The target is a zinc finger CHC2-type domain-containing protein from Gammaproteobacteria.

Target sequence: MSRLSADVLKAALPASAYYRRELPTMPHTRHAGWVDGGLCPFHDDQHRGNFRVNLDTGAFCCFSCGAKGGDILAFHQRRHGLDFPETIRDLAERFLFNGGREDE

Starting antibody Fv, numbered sequentially along each chain: VH: QVQLVQSGAEVKKPGSSVKVSCKASGGTFSLSGISWVRQAPGQGLEYLGWINTEFGNIKYNEKFKGRVTITADKSTSTAYMELSSLRSEDTAVYYCARAKRTKYKSQGAFAYWGQGTMVTVSS VL: DVVMTQSPLSLPVTLGQPASISCRSSQSANDYNPFIEEYWFQQRPGQSPRRLIYKVSNRDSGVPDRFSGSGSGTDFTLKISRVEAEDVGVYYCMQLTLELITFGQGTKLEIK

Structure prediction before any mutation:
Amino acid sequence: MSRLSADVLKAALPASAYYRRELPTMPHTRHAGWVDGGLCPFHDDQHRGNFRVNLDTGAFCCFSCGAKGGDILAFHQRRHGLDFPETIRDLAERFLFNGGREDE
Amino acid sequence: QVQLVQSGAEVKKPGSSVKVSCKASGGTFSLSGISWVRQAPGQGLEYLGWINTEFGNIKYNEKFKGRVTITADKSTSTAYMELSSLRSEDTAVYYCARAKRTKYKSQGAFAYWGQGTMVTVSS
Amino acid sequence: DVVMTQSPLSLPVTLGQPASISCRSSQSANDYNPFIEEYWFQQRPGQSPRRLIYKVSNRDSGVPDRFSGSGSGTDFTLKISRVEAEDVGVYYCMQLTLELITFGQGTKLEIK
């Protein structure tokens, strides 16, 4: 039986690498686990401290707007308004098989 | 343009190892999406493995049972493929290939190919 | 495991005539494995492979428009509308998934 694409994708794309790219306001950290995620991308957040991400599991939580999820797939799905197959395809295409440099 | 330049031909004895290099140059910053394939004389293409240099993840074809090791050195823009416990059936041309993308979308895998490295395994 | 089956394996063609190469995959995208991409490569005698078509139907820059790709599900086709002498070589389809990269056996195109 083939592994589920979600499991393969999560093994191939570490949550810390994903969040460092996707959360431009996230402070640099060498800590693992739950860290400051910067400004919440799910509401018009003007204040740091309400959005947390887990760099090991990909879980996230905003204490202001209540957005939460258990992994980077849940984050990506909510962030971009995708259904589940679309989320898998988008993550694979943007983060596993995108090569080369920015041209614009 | 992106160019992939591979190391030169090698002649090896059974049981030894070979390490083939693939240096990327020309207009790109990273080695994201470097894949390795081989082609035995008169035969088709066979996938060995792939590395994503942006995330540090590697995937191998399980057929090789841990005989293949893929690495990359970002500072020199060079990827490496090492095949151990060489057998005569490992005689092949070994290719590296790289994905292509713009900022906004992927243009797929295997867009750029190296010139190939002949590895001959013989007593 | 994925199997990619090309047909025909040998394709003699008269100059100026069309050619068609089929590729059938043992696997298609579904809700559990939604990421599957299909590719076509050309290998001229003595050269490295060259990508012609990516993601089913997208032609690479510099590839003549007489080459086209199509298909869906498990069935994919490369067409050459008018074969030229420079088209001699071996053509490979390939399927890319999250777990595997699988090439077809190759189709040797020759001029009659």
């Amino acid at each position: 039986m083939s592994r589920l694409s979600a499991d393969v994708l999560k093994a191939a794309l570490p949550a810390s690498a994903y969040y460092r790219r996707e959360l431009p306001t996230m402070p640099h950290t060498r800590h693992a686990g739950w860290v400051d995620g910067g400004l919440c991308p799910f509401h018009d957040d003007q204040h740091r401290g309400n959005f947390r991400v887990n760099l090991d599991t990909g879980a996230f939580c905003c204490f202001s707007c209540g957005a939460k999820g258990g992994d980077i797939l849940a984050f990506h799905q909510r962030r971009h308004g995708l259904d589940f197959p679309e989320t898998i395809r988008d993550l694979a295409e943007r983060f596993l098989f995108n090569g080369g440099r920015e041209d614009e | 343009q992106v160019q992939l330049v591979q190391s030169g031909a090698e002649v090896k004895k059974p049981g030894s190892s070979v390490k083939v290099s693939c240096k990327a140059s020309g207009g790109t910053f990273s080695l994201s999406g470097i894949s390795w394939v081989r082609q035995a004389p008169g035969q088709g293409l066979e996938y060995l493995g792939w590395i994503n240099t942006e995330f540090g993840n590697i995937k191998y074809n399980e057929k090789f049972k841990g005989r293949v090791t893929i690495t990359a050195d970002k500072s020199t823009s060079t990827a490496y493929m090492e095949l151990s416990s060489l057998r005569s059936e490992d005689t092949a041309v070994y290719y590296c290939a790289r994905a292509k993308r713009t900022k906004y979308k992927s243009q797929g895998a295997f867009a750029y190919w190296g010139q190939g490295t002949m590895v001959t395994v013989s007593s | 495991d994925v199997v990619m089956t090309q047909s025909p394996l040998s394709l003699p063609v008269t100059l100026g005539q069309p050619a068609s190469i089929s590729c059938r995959s043992s696997q298609s995208a579904n809700d559990y494995n939604p990421f599957i991409e299909e590719y076509w490569f050309q290998q001229r005698p003595g050269q490295s492979p060259r990508r012609l078509i990516y993601k089913v139907s997208n032609r690479d820059s510099g590839v003549p428009d007489r080459f086209s790709g199509s298909g869906s599900g498990t069935d994919f086709t490369l067409k050459i509308s008018r074969v030229e002498a420079e088209d001699v070589g071996v053509y490979y389809c390939m399927q890319l998934t999250l777990e595997l990269i699988t090439f077809g056996q190759g189709t040797k195109l020759e001029i009659k």

All structures and effects on binding described here come from computation, and none from experiment.

## Heavy-chain S32G/G33V

The heavy-chain mutant S32G/G33V, in CDR-H1, outperforms the starting design in silico and becomes the reference. G33 has no stable contact, whereas valine supplies a hydrophobic side chain against target F97. Position 32 stays at the fringe, and heavy-chain E54 gains a hydrogen bond to the backbone of target G100. Better burial of F97 is a plausible cause, although neither mutation is tested alone.

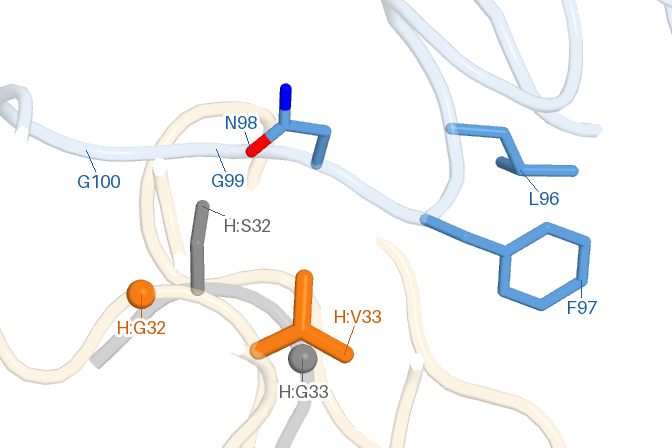
Heavy-chain S32G/G33V beside target F97, G99 and G100, with old side chains in gray, new ones in orange and target residues in blue. These views use one predicted model apiece and draw its polar contacts as dashes; the text follows the consensus of the predictions, so the two can differ.

## Light-chain L98F

Light-chain L98F, in CDR-L3, is predicted to impair binding severely, so leucine stays. It lies against target S5, V8 and F97, while the mutant cannot be placed reliably. The space beside the helix bearing S5 and V8 may be too tight for an aromatic ring.

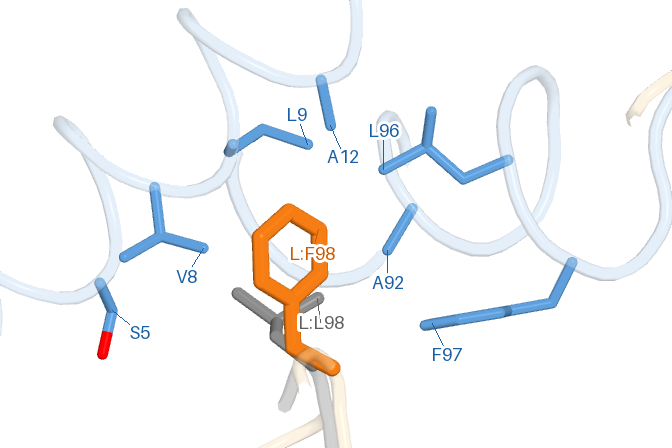
Light-chain L98F among target S5, V8, L9 and F97.

## Light-chain F35L/L96N

With light-chain F35L/L96N, predicted binding is much weaker, and the reference stands. F35 in CDR-L1 covers target R89, A92, E93 and F97, and L96 in CDR-L3 also meets F97. The mutant's binding mode is uncertain, but both mutations reduce the nonpolar surface available to that ring, and either could be responsible.

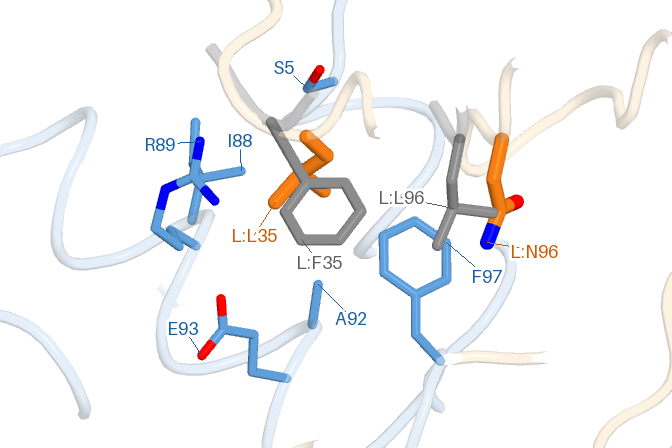
Light-chain F35L/L96N near target R89, A92, E93 and F97.

## Heavy-chain R98Y

Heavy-chain R98Y, at the base of CDR-H3, is expected to be a far weaker binder and is set aside. Arginine forms a salt bridge with target D103. No dependable structure emerges for the mutant, but a neutral tyrosine cannot preserve that charge pair, which probably contributes.

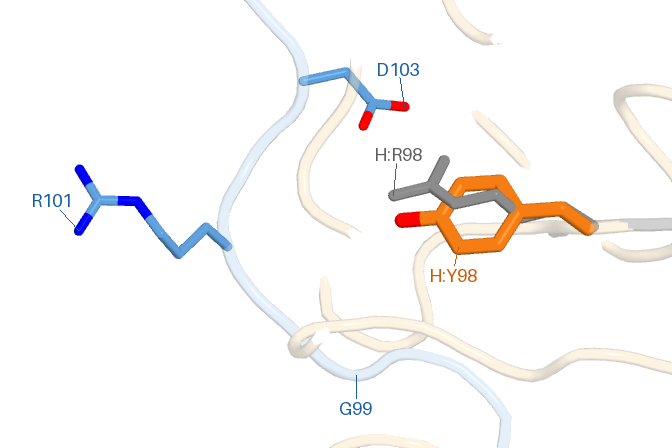
Heavy-chain R98Y, overlaid on the reference pose, near target G99, R101 and D103.

## Heavy-chain G32I

The modelled interaction gets weaker with heavy-chain G32I, and glycine is retained. It only grazes target G99 and G100, and the isoleucine's contacts cannot be assigned with confidence. A bulky, branched residue may crowd this target loop or disturb the shape of CDR-H1.

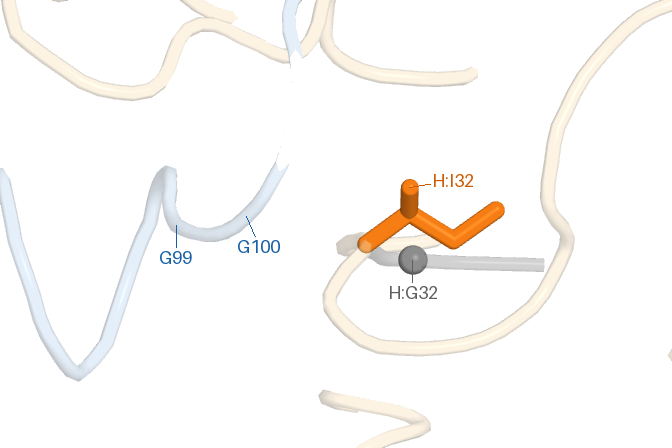
Heavy-chain G32I next to target G99 and G100.

## Heavy-chain R101H

Heavy-chain R101H, in CDR-H3, is predicted to improve binding and is carried forward. Arginine stretches along target N98 to E102 but brings its positive charge close to target R21. Histidine keeps the contacts with target N98 and G99, and its backbone still hydrogen-bonds to D103. Relief of repulsion by a shorter, mostly neutral residue may outweigh the lost contact.

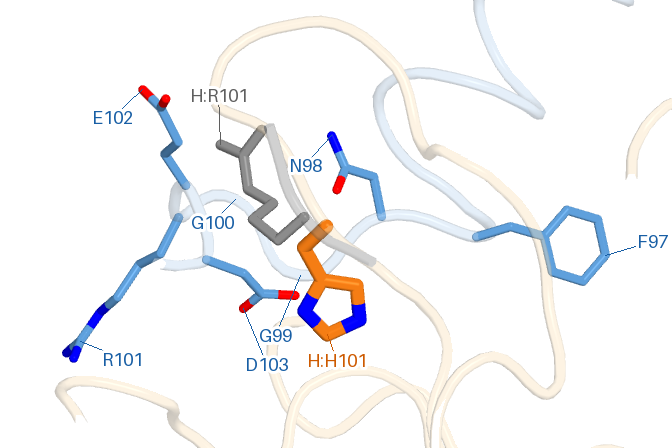
Heavy-chain R101H along the target loop from F97 to D103.

## Heavy-chain N57D/light-chain P34L

Combining heavy-chain N57D with light-chain P34L makes predicted binding far weaker, and neither is kept. In the reference, N57 in CDR-H2 touches target A12, and P34 in CDR-L1 rests on target P85 and I88. The mutant has no reliable model, leaving a charge beside a nonpolar patch and the loss of proline's rigidity as possible causes.

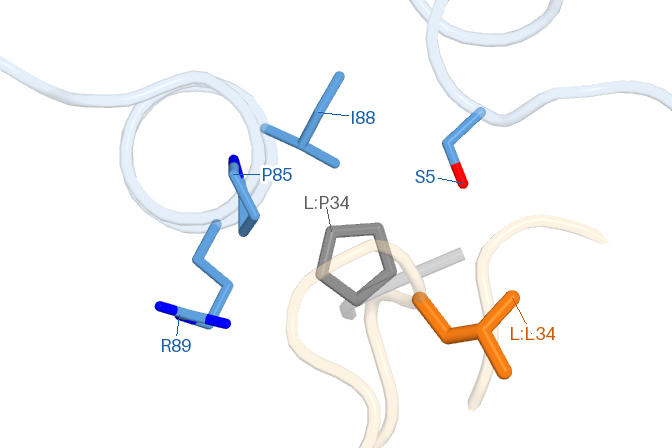
Light-chain P34L, overlaid on the reference pose, near target P85, I88 and R89.

## Heavy-chain N52F/light-chain F35L

The mutant with heavy-chain N52F and light-chain F35L greatly underperforms in silico and is dropped. N52 in CDR-H2 hydrogen-bonds to the backbone of target F95 and L96, which a phenylalanine side chain cannot do. Leucine at light-chain 35 offers less surface to target R89, A92 and F97. Either loss could matter, and the new contacts are unresolved.

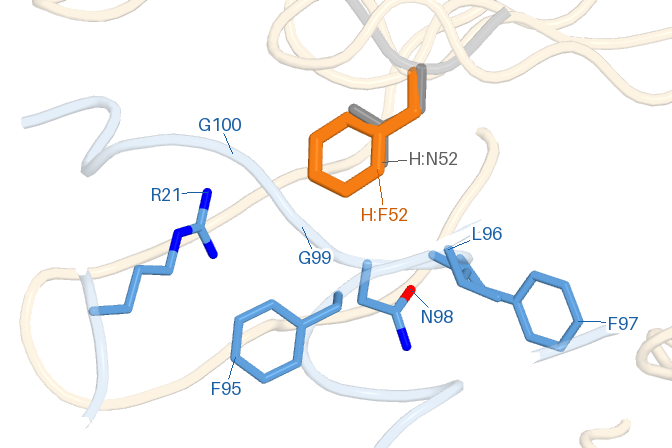
Heavy-chain N52F beside target F95, L96 and N98.

## Heavy-chain S106K/light-chain T97K

Heavy-chain S106K and light-chain T97K together are predicted to impair binding sharply, leaving the reference unchanged. S106 in CDR-H3 hydrogen-bonds to the target backbone at E93 and F97 and touches N98, while T97 in CDR-L3 just brushes target F97. The mutant's placement is uncertain, but a long, charged lysine may not fit where serine approaches so closely.

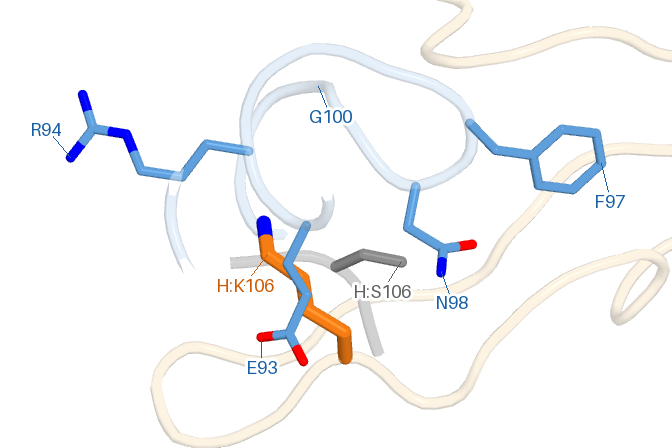
Heavy-chain S106K near target E93, R94, F97 and N98.

## Heavy-chain S30A

Heavy-chain S30A, in CDR-H1, underperforms the reference in silico and is not adopted. Serine makes no lasting contact, and alanine scarcely reaches target R101, so local contacts do not explain the result. Farther away, heavy-chain K105 loses salt bridges to target D90 and E93, suggesting an indirect effect.

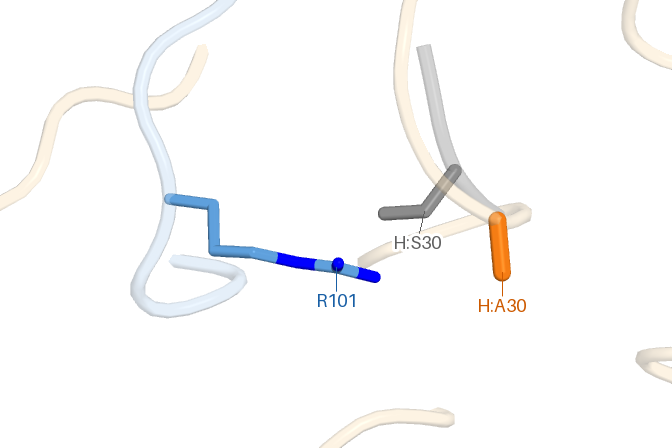
Heavy-chain S30A near target R101.

## Light-chain P34V/F35R

For light-chain P34V/F35R, the modelled interaction gets much weaker, and the reference holds. Valine preserves proline's contacts with target P85 and I88. Arginine, however, gives up the ring's contacts with target A92 and F97 and only skims the like-charged R89. Light-chain N33 also loses its hydrogen bond to target S5. This pattern points toward F35R without isolating it.

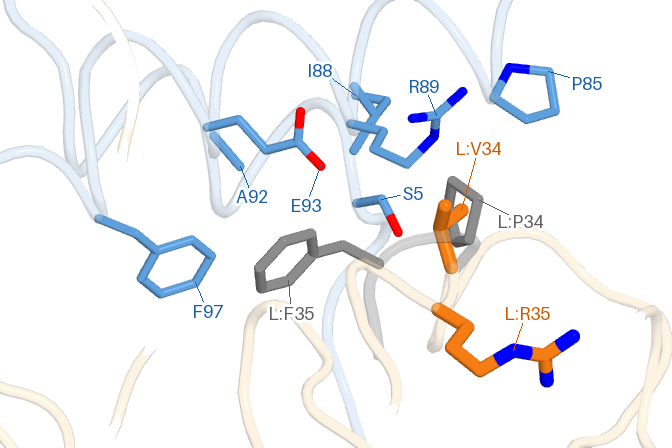
Light-chain P34V/F35R facing target P85, I88, R89, A92 and F97.

## Heavy-chain V33D/N57Q

Heavy-chain V33D/N57Q is expected to be a much weaker binder and is discarded. In the reference, V33 meets target F97 and N98, and N57 meets target A12. The mutant yields no trustworthy structure. Burying a carboxylate against F97 would probably be costly, though the longer glutamine may also contribute.

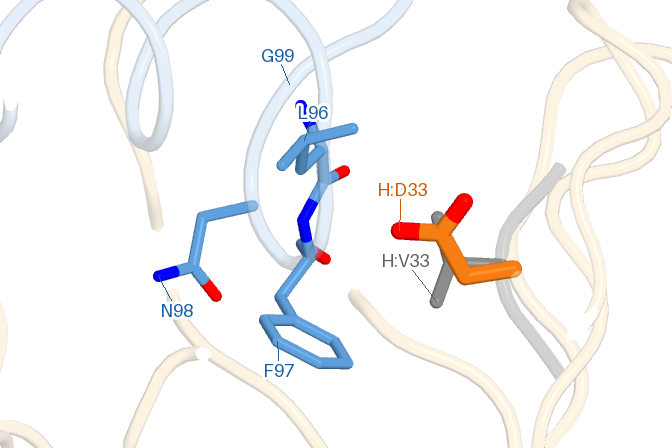
Heavy-chain V33D beside target F97 and N98.

## Light-chain N33F

Predicted binding is weaker with light-chain N33F, in CDR-L1, so asparagine remains. Its hydrogen bond to target S5 gives way to contact with target M1, and heavy-chain K105 loses its salt bridge to target E93. Contact with a probably mobile chain end seems a poor exchange for these polar interactions.

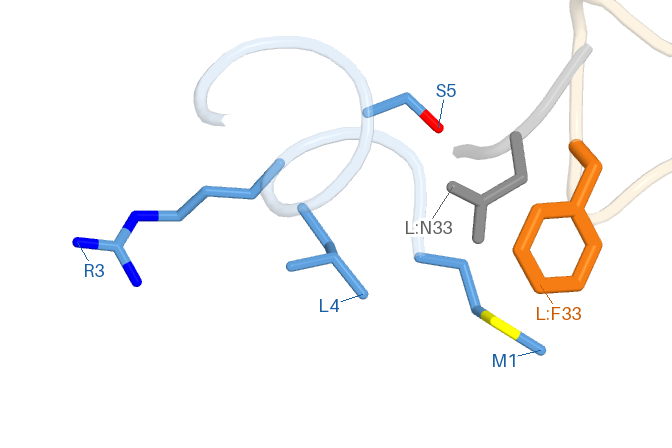
Light-chain N33F near target M1, R3, L4 and S5.

## Light-chain Y32G/F35E

Light-chain Y32G/F35E underperforms in silico by a wide margin and is not retained. Y32 in CDR-L1 lies against target L4 and hydrogen-bonds to S5 through its backbone, whereas glycine disengages. Glutamate abandons target R89, A92 and F97 for a marginal contact with S5. Removing both rings probably loosens the loop's hold.

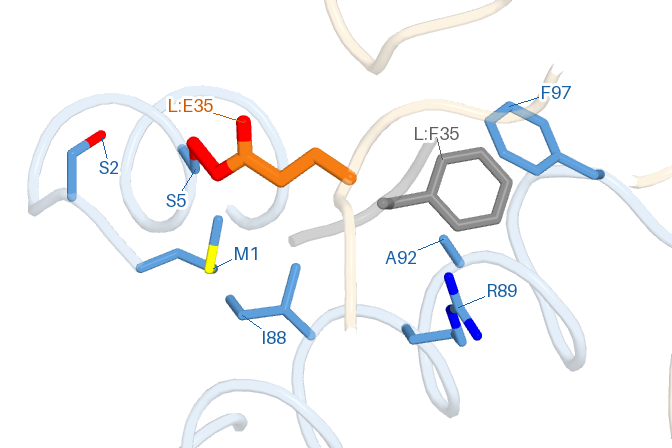
Light-chain F35E with target S5, R89, A92 and F97.

## Heavy-chain N52M/light-chain Y32L

When heavy-chain N52M is paired with light-chain Y32L, the modelled interaction gets far weaker, and the reference is kept. Methionine touches target L96 but lacks asparagine's hydrogen bonds to the F95 and L96 backbone. Leucine loses tyrosine's contact with target L4 and the backbone bonds to S5. Both sites thus shed hydrogen bonds, and either may account for the decline.

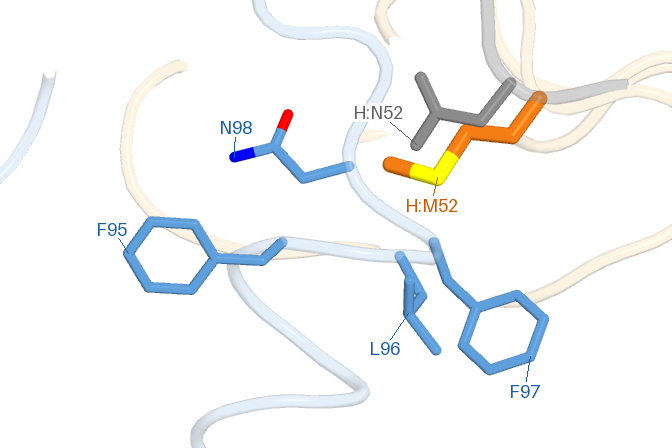
Heavy-chain N52M alongside target F95 to N98.

## Heavy-chain N57I/A109L

Heavy-chain N57I/A109L is expected to be a stronger binder and becomes the reference. Where asparagine touches only target A12, isoleucine also reaches L13 and L96. In CDR-H3, alanine has no persistent contact, while leucine extends to target F97. Both mutations plausibly bury more hydrophobic surface, although their separate shares are unknown.

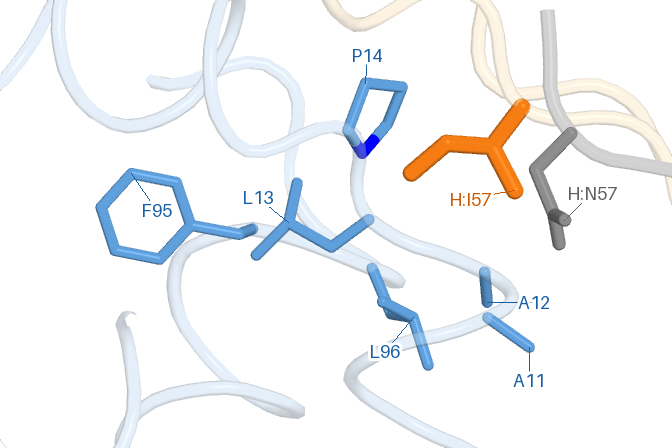
Heavy-chain N57I near target A12, L13 and L96.

## Heavy-chain W50Y/light-chain L98T

Heavy-chain W50Y with light-chain L98T leaves predicted binding about the same, and the reference is not replaced. Tryptophan in CDR-H2 lies against target L96 and F97; tyrosine keeps the F97 contact and hydrogen-bonds to the L96 backbone. Threonine, like leucine, touches target S5 and V8, but trades L9 for L96 and adds a hydrogen bond to S5. New polar bonds may offset the smaller side chains, or the mutations may cancel.

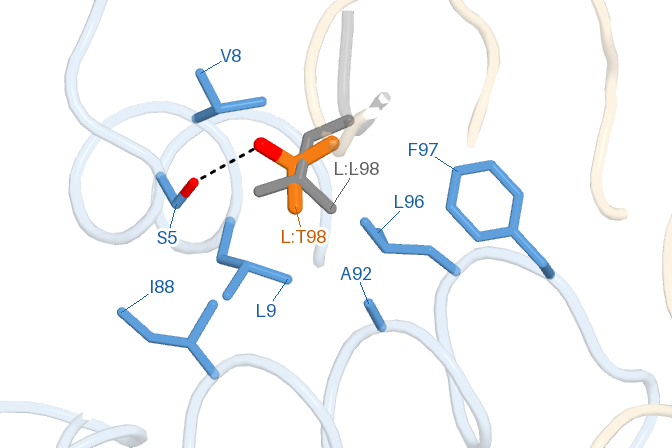
Light-chain L98T among target S5, V8, L9 and L96.

## The preferred design and its interface

The best design overall carries heavy-chain S32G/G33V/N57I/R101H/A109L and the original light chain. Its predicted binding is far stronger than that of the starting design, and its interface is modelled with moderate confidence.

Final sequence: VH: QVQLVQSGAEVKKPGSSVKVSCKASGGTFSLGVISWVRQAPGQGLEYLGWINTEFGIIKYNEKFKGRVTITADKSTSTAYMELSSLRSEDTAVYYCARAKHTKYKSQGLFAYWGQGTMVTVSS VL: DVVMTQSPLSLPVTLGQPASISCRSSQSANDYNPFIEEYWFQQRPGQSPRRLIYKVSNRDSGVPDRFSGSGSGTDFTLKISRVEAEDVGVYYCMQLTLELITFGQGTKLEIK

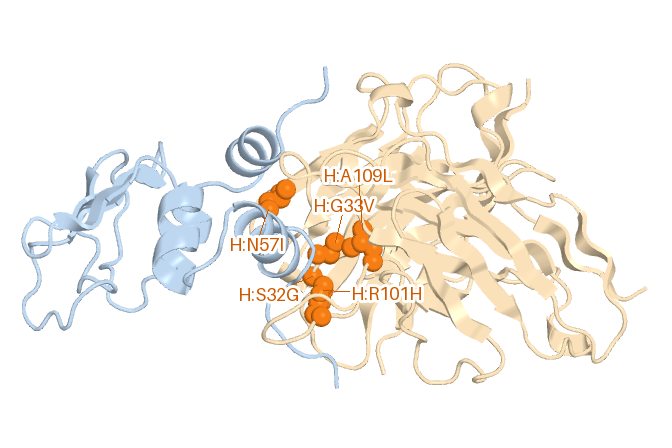
The final complex, with the target in pale blue, the binder in pale orange and side chains that differ from the start as orange spheres.

The predictions favor a hydrophobic enclosure for target F97, built from heavy-chain V33, W50 and L109 and light-chain F35 and L96. Heavy-chain I57 extends this surface over target A12, L13 and L96, while light-chain Y32 and P34 cover target L4, P85 and I88. Every mutant replacing light-chain F35 or Y32 fares much worse in silico, though always alongside a second mutation.

Around this core, the models favor specific polar residues: asparagine at heavy-chain 52 and serine at 106 for the target backbone, asparagine at light-chain 33 for target S5, and arginine at heavy-chain 98 for target D103. Histidine is preferred to arginine at heavy-chain 101, near target R21. Tyrosine at heavy-chain 50 and threonine at light-chain 98 are tolerated together.

The predictions disfavor bulk at heavy-chain 32, an aromatic ring at light-chain 98, and hydrophobic replacements for the hydrogen-bonding asparagines. Less directly, since the evidence comes from paired mutations, they also argue against new charges around target F97 and A12.